The site on the acetolactate synthase small subunit posed a problem of mixed chemistry. Its helices presented valines, an isoleucine and tyrosines among glutamates, lysines and arginines, so a binder had to cover nonpolar surface without stranding charges away from water. The structures and binding effects that follow were all computed, and however reasonable they look, none was measured.

Target sequence: MTYTIMALAANKSGVLTRVSGLFARRGYNIHSISACSTEDENFSRITIELDGDEYMLTQMVKQLDKLIDIKKITYADEKSCIFRELCLVKVKASPEKRSEIIEIKEVYKAKVVDLSPASMILEITGEPNKIDGFIRVIEPYGIMEMARTGVTALSRGGVCIKDLNDYNDLI

Starting design, a 75-residue minibinder: SRPAEGAEIKVMVMPNDGTDTVTVIVFAILGDNVYPGMIEILADGDKEAATDRALRRIAVEFDFDLDDLRDAYNQ

A model of the two together, with the target as the first chain:
Amino acid sequence: MTYTIMALAANKSGVLTRVSGLFARRGYNIHSISACSTEDENFSRITIELDGDEYMLTQMVKQLDKLIDIKKITYADEKSCIFRELCLVKVKASPEKRSEIIEIKEVYKAKVVDLSPASMILEITGEPNKIDGFIRVIEPYGIMEMARTGVTALSRGGVCIKDLNDYNDLI
Amino acid sequence: SRPAEGAEIKVMVMPNDGTDTVTVIVFAILGDNVYPGMIEILADGDKEAATDRALRRIAVEFDFDLDDLRDAYNQ
């Protein structure tokens, strides 16, 4: 099962290295990781997708929470969070198949961002499952290469990760 | 992924190069969500009959209303 972890981390040298090193040393199956600046220049948002069970999730969150640079950490509940990802996919697009690919991209509201005689690049945004479905449908044409950002997530409503306290740990 | 009641339905039928098969894809579209169902089936000299067999299988396997699929295909 895939779980999403959200963390607020200090913008200090080596923070991402320490987070990634924890995953590598302990053999966690990390599906994706993203790290970007936030509205507060002192902090970065880290979003992690973990493949595993609830025990693995609990252990991962506890281990990350012990890192001094991790200021807040929680997991994203599917019903209480918004999830988004961007994917760029380069696909073989022979003249006789191009119209089929265009029809599929219309269904998914994807964009053609590059067109060449034998290929095209498509951009799709949305929840990871929408992107996964798009990729499965496009795959028979021949995926030449693909780049995904990984998921980013925010909790719905007025609750912000910065306002969680240490005794309000998830799991 | 599962289709939601009231979703817009689209059907695509694509012949496969070098084979006697067709690929039938059904999309259930609800807002920004898309739920695909896809079946490759032997045409056996009659692509229309093969398409209807694929729609029947998609209706069972992905919990679609078969009449909705047929209506969308015949649009």
């Amino acid at each position: 099962m895939t779980y999403t972890i959200m963390a607020l981390a200090a913008n200090k040298s080596g923070v991402l290295t320490r987070v990634s090193g924890l995953f590598a040393r302990r053999g966690y199956n990390i599906h994706s990781i993203s790290a970007c600046s936030t509205e507060d220049e002192n902090f970065s948002r880290i979003t992690i997708e973990l493949d595993g069970d609830e025990y693995m999730l609990t252990q991962m969150v506890k281990q990350l929470d012990k890192l001094i640079d991790i200021k807040k950490i929680t997991y994203a509940d599917e019903k209480s969070c918004i999830f988004r990802e961007l994917c760029l996919v380069k696909v073989k697009a022979s003249p006789e198949k191009r119209s089929e690919i265009i029809e599929i991209k219309e269904v998914y509201k994807a964009k053609v961002v590059d067109l060449s005689p034998a290929s095209m690049i498509l951009e799709i945004t949305g929840e990871p499952n929408k992107i996964d479905g798009f990729i499965r449908v496009i795959e028979p044409y021949g995926i030449m290469e693909m780049a995904r950002t990984g998921v980013t997530a925010l909790s719905r409503g007025g609750v912000c990760i910065k306002d969680l306290n240490d005794y309000n740990d998830l799991i | 992924s599962r289709p939601a009641e009231g979703a817009e339905i689209k059907v695509m039928v694509m012949p496969n190069d070098g084979t006697d098969t067709v690929t039938v894809i059904v999309f259930a579209i609800l807002g920004d969500n898309v739920y695909p169902g896809m079946i490759e089936i032997l045409a056996d000299g009659d692509k229309e009959a093969a398409t209807d067999r694929a729609l029947r299988r998609i209706a069972v396997e992905f919990d679609f209303d078969l009449d909705d699929l047929r209506d969308a295909y015949n649009q």

The binder faced the site with three strands. Each mutant was made from the best design so far, called the current lead, and compared with it.

## F27H+V34F in strands 2 and 3

The binder's F27 lay against target V107, Y108 and V137, and its V34 against V107 and Y108. With F27H+V34F, predicted affinity was far lower, and the starting design remained the lead. No reliable bound arrangement emerged. A more polar ring at 27 or extra bulk at 34 could have disrupted the packing, but the two effects could not be separated.

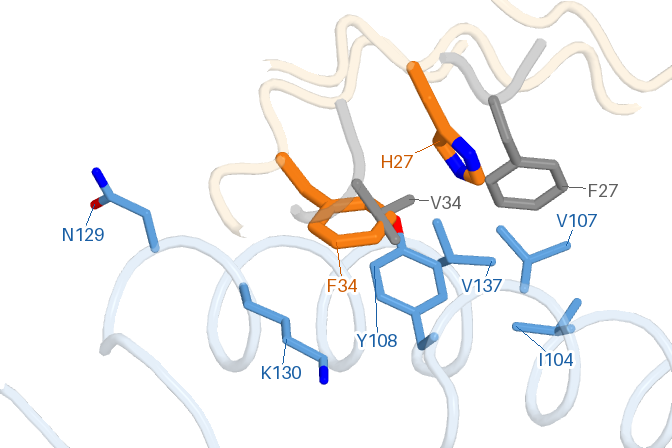
F27H+V34F near target V107, Y108 and V137, with old side chains in gray, new ones in orange and target residues in blue. Each close-up shows one of several predicted models, with close polar atoms joined by dashes; the text goes by what most predictions agree on, which may be fewer bonds.

## P36V in strand 3

P36V replaced a binder proline that touched target V137. Predicted affinity rose, making this mutant the current lead. Valine contacted both G133 and V137 and formed a backbone hydrogen bond to target R136. Proline lacks an amide hydrogen and fits strands poorly, so valine probably improved both backbone geometry and packing. Elsewhere, binder G31 gained a backbone hydrogen bond to target K109, while binder P15 lost one to K97.

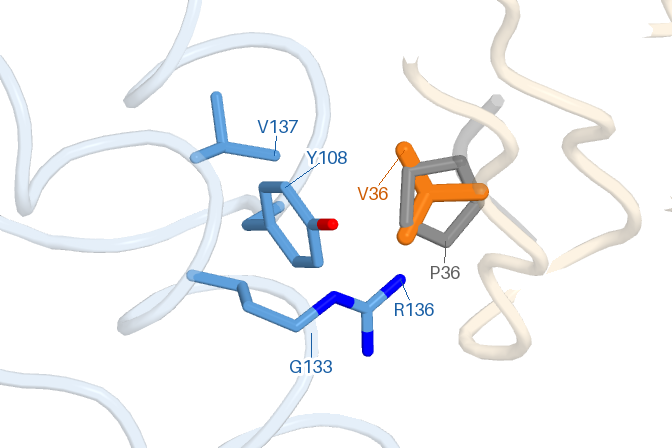
P36V beside target G133, R136 and V137.

## K10Y in strand 1

In the current lead, binder K10 rested on target E103 and V107 and formed a salt bridge with E103. K10Y gave a much lower predicted affinity and was dropped. Tyrosine touched both residues and hydrogen-bonded to E103, but the charge pair was gone, as was the G31 bond. The bulky ring may have been a poor fit, though the contacts did not fully explain so large a loss.

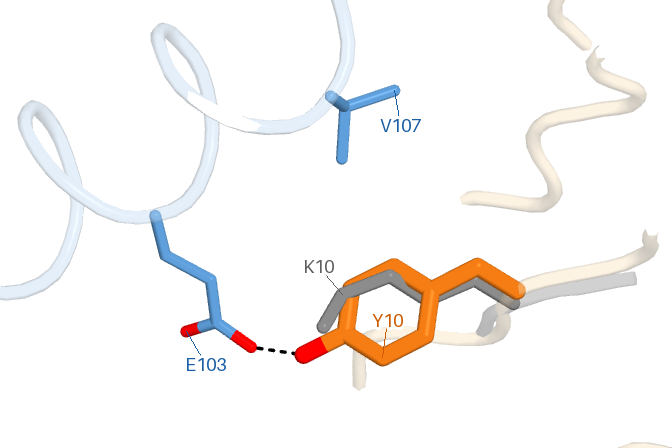
K10Y with target E103 and V107.

## D17E in a loop

D17E lengthened a binder side chain that formed a salt bridge with target K97. The mutant was lower in predicted affinity and was not kept. Glutamate made no lasting contact with the target, and the G31 bond disappeared. Since the charge was unchanged, the shorter aspartate probably placed its carboxylate better.

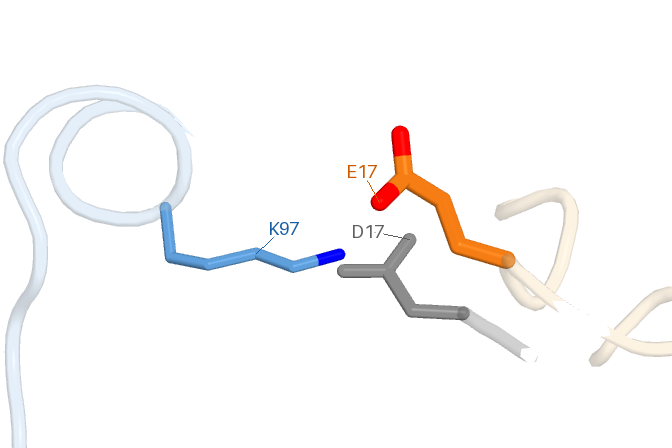
D17E near target K97.

## M14Q+D17Q in strand 1 and a loop

Binder M14 leaned on target E100, while D17 paired with K97. Predicted affinity fell with M14Q+D17Q, so the lead stood. Q14 still touched E100 and added a hydrogen bond to target Y141, but Q17 only grazed K97. The G31 bond and a contact between binder M38 and target V137 were also lost. The missing salt bridge was a plausible cause, consistent with D17E, although neither mutation was tested alone.

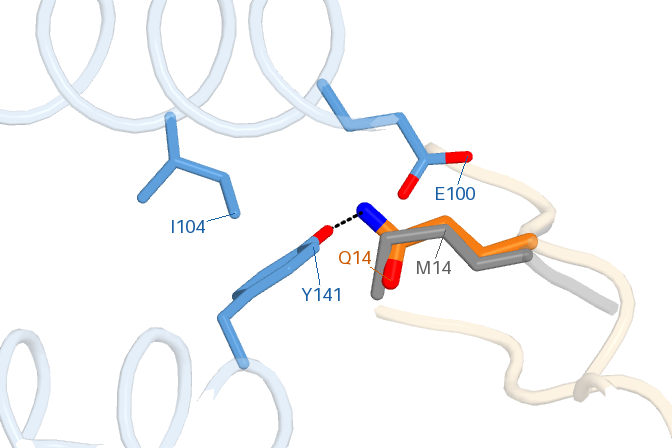
M14Q among target E100, I104 and Y141.

## M12K in strand 1

M12K put a charge in place of a binder methionine nestled against target E103 and I104. Predicted affinity was sharply lower, and the mutation was discarded. K12 formed a salt bridge with E103 but gave up the packing on I104. Binder K10 lost its contacts, while M38 gained one with target R136. The new ion pair apparently could not compensate for uncovering a nonpolar side chain.

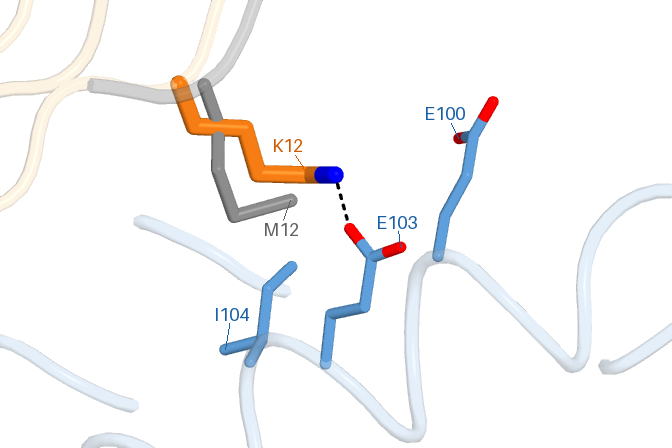
M12K facing target E100, E103 and I104.

## P3N+M14R in a loop and strand 1

Binder P3 had no persistent target contact, and M14 lay on target E100. P3N+M14R raised predicted affinity, and both mutations entered the current lead. N3 stayed out of the interface, whereas R14 lay against target Y141 and hydrogen-bonded to it and to the backbone of V137. Binder M12 gained contact with E100 and M38 with R136, while K10 lost its packing and salt bridge. Arginine's long reach and multiple hydrogen-bond donors offered the likelier explanation, but a contribution from P3N could not be excluded.

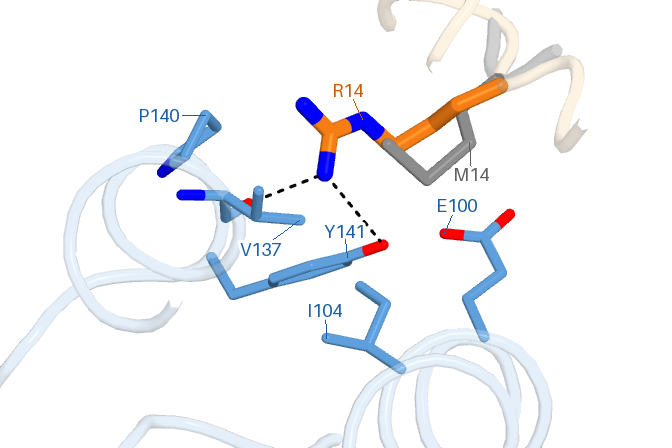
M14R with target E100, V137 and Y141.

## D52E in helix 1

D52E altered a binder residue with no stable target contact. Predicted affinity was essentially unchanged, and the lead kept aspartate. E52 did not engage the target either, so preserving the charge away from the interface presumably mattered little.

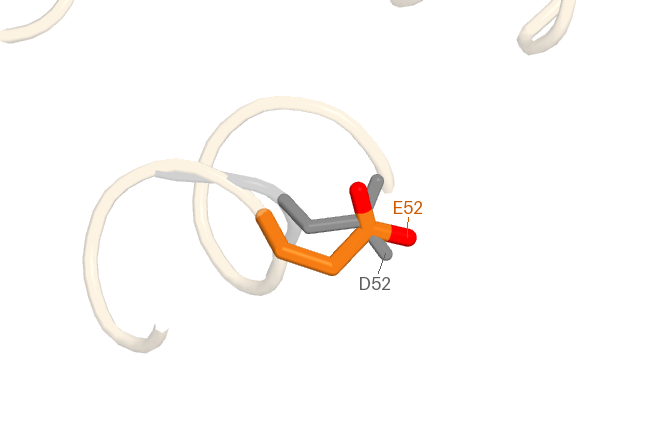
D52E, with no target residue close enough to draw.

## D65N in a loop

Binder D65 also lay clear of the target. D65N left predicted affinity about the same and was not adopted. Asparagine found no target partner, suggesting that this charge played little part in recognition.

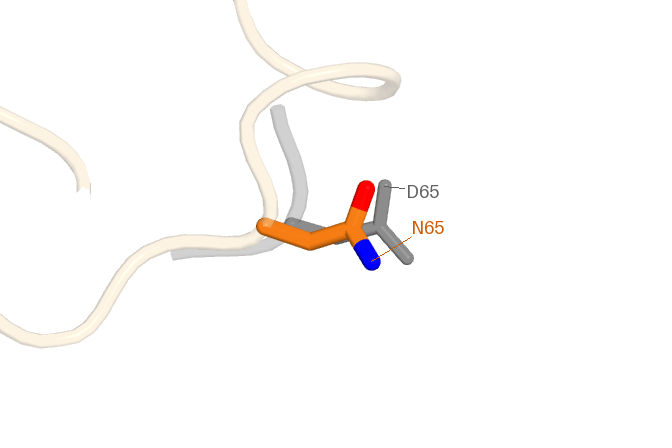
D65N, with no target residue within drawing range.

## V34E in strand 3

In the current lead, binder V34 sat against target Y108. V34E brought a steep fall in predicted affinity and was set aside. The complex could no longer be modelled with confidence. Glutamate would probably have had to shed water beside the aromatic ring while providing less nonpolar packing than valine.

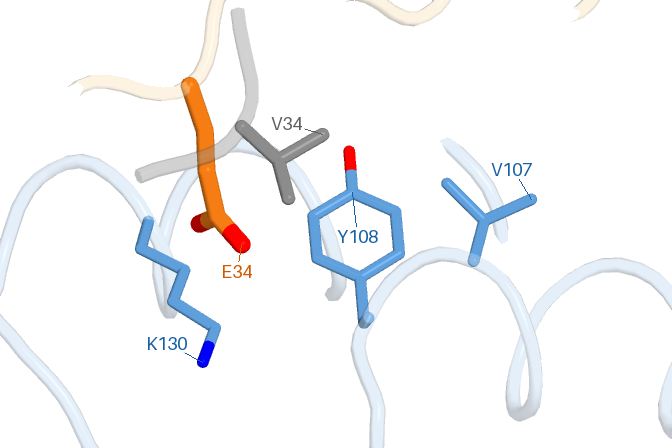
V34E laid onto the earlier design's pose, near target V107, Y108 and K130.

## R14I in strand 1

R14I replaced the binder arginine that touched target Y141 and hydrogen-bonded to it and the V137 backbone. Predicted affinity came out lower, so arginine stayed. Isoleucine merely brushed E100 and Y141. The M12 contact with E100 and the M38 contact with R136 vanished, though K10 regained V107. This single mutation supported the inference that position 14 benefited from length and hydrogen bonding.

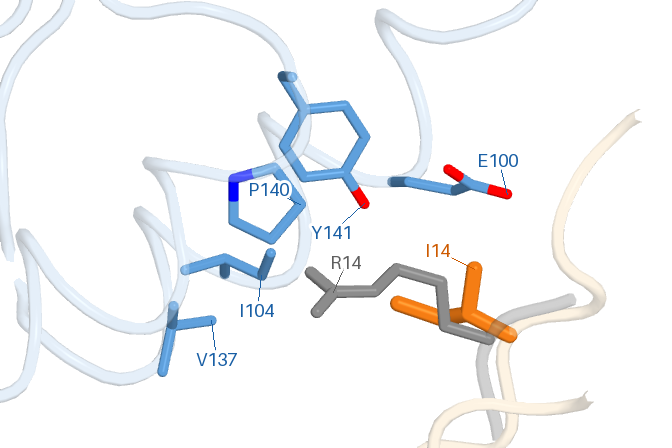
R14I near target E100, V137 and Y141.

## F27E in strand 2

Binder F27 still spanned target V107, Y108 and V137. For F27E, predicted affinity was far below that of the current lead, which was retained. No dependable binding mode was found. Replacing a broad nonpolar ring with a carboxylate probably stripped the hydrophobic patch of its cover, in keeping with the earlier mutant containing F27H.

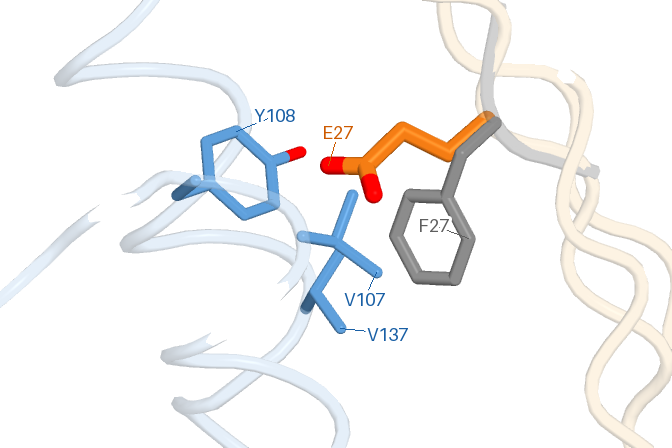
F27E superimposed on the earlier design's pose, with target V107, Y108 and V137.

## N33D in strand 3

Binder N33 made only glancing contact with target E127. N33D produced no clear change in predicted affinity and was not carried forward. The aspartate sat near the like charge of E127, while binder D32 gained a salt bridge with target K109. The repulsion and attraction may have roughly cancelled.

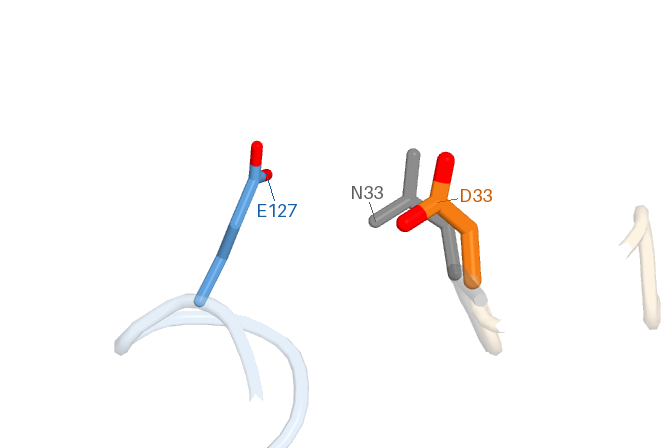
N33D next to target E127.

## L42P in strand 3

L42P changed a binder residue that had no regular contact with the target. Predicted affinity was higher, and this mutant became the current lead. P42 made no steady contact either, but E61 in the binder's helix 1 gained a salt bridge with target R136. Proline may have shifted the backbone to favor that pairing, although the contacts did not reveal how.

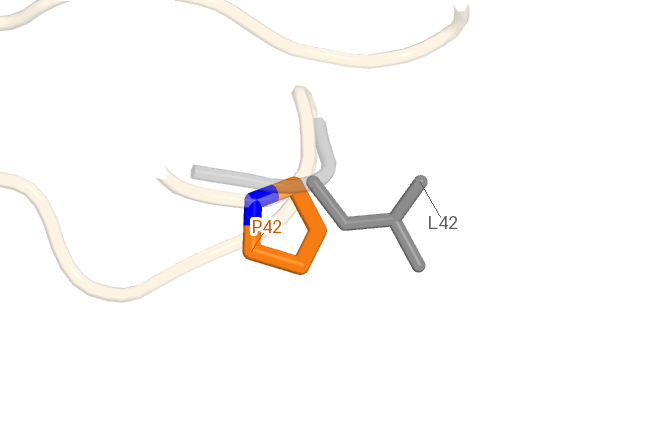
L42P, with no target residue near enough to show.

## K10Q in strand 1

By this stage, binder K10 only skimmed target V107. With K10Q, predicted affinity held about level, and the lead kept lysine. Glutamine touched V107 just as lightly. Lysine had already lost its salt bridge, so its charge was probably dispensable in this background, where a slender side chain was tolerated.

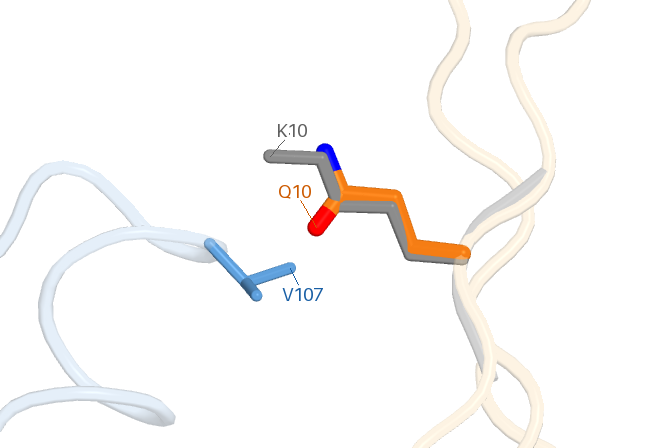
K10Q beside target V107.

## What the target favored

The best design carried P3N+M14R+P36V+L42P. Its predicted affinity was far higher than that of the starting design, and its interface was modelled with confidence.

Final sequence: SRNAEGAEIKVMVRPNDGTDTVTVIVFAILGDNVYVGMIEIPADGDKEAATDRALRRIAVEFDFDLDDLRDAYNQ

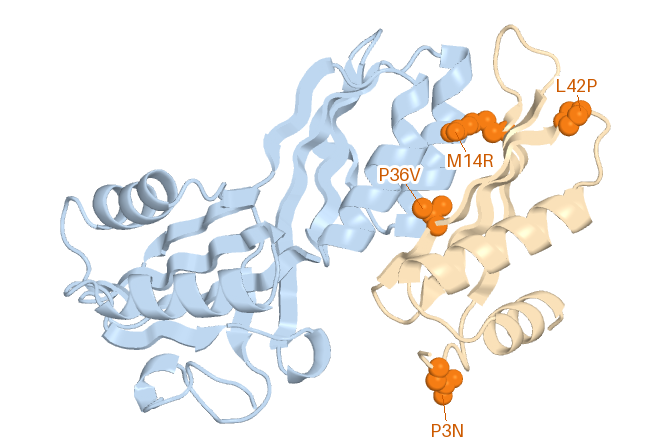
The final complex, with the target pale blue, the binder pale orange and side chains that differ from the start shown as orange spheres.

The predictions favored a nonpolar center: binder F27 across target V107, Y108 and V137, M12 on I104, and V34 on Y108. Binder I25, I29 and M38 extended this cover but were never varied. At position 36, valine supplied both packing and a backbone hydrogen bond.

Around that center, the predictions favored polar groups of suitable reach: a long arginine at binder position 14 for target Y141 and the V137 backbone, and a short aspartate at 17 for target K97. Proline at 42 appeared to help indirectly, accompanied by the salt bridge from binder E61 to target R136. The choices to avoid were lysine at 12, glutamate at 17, 27 or 34, isoleucine at 14 and tyrosine at 10.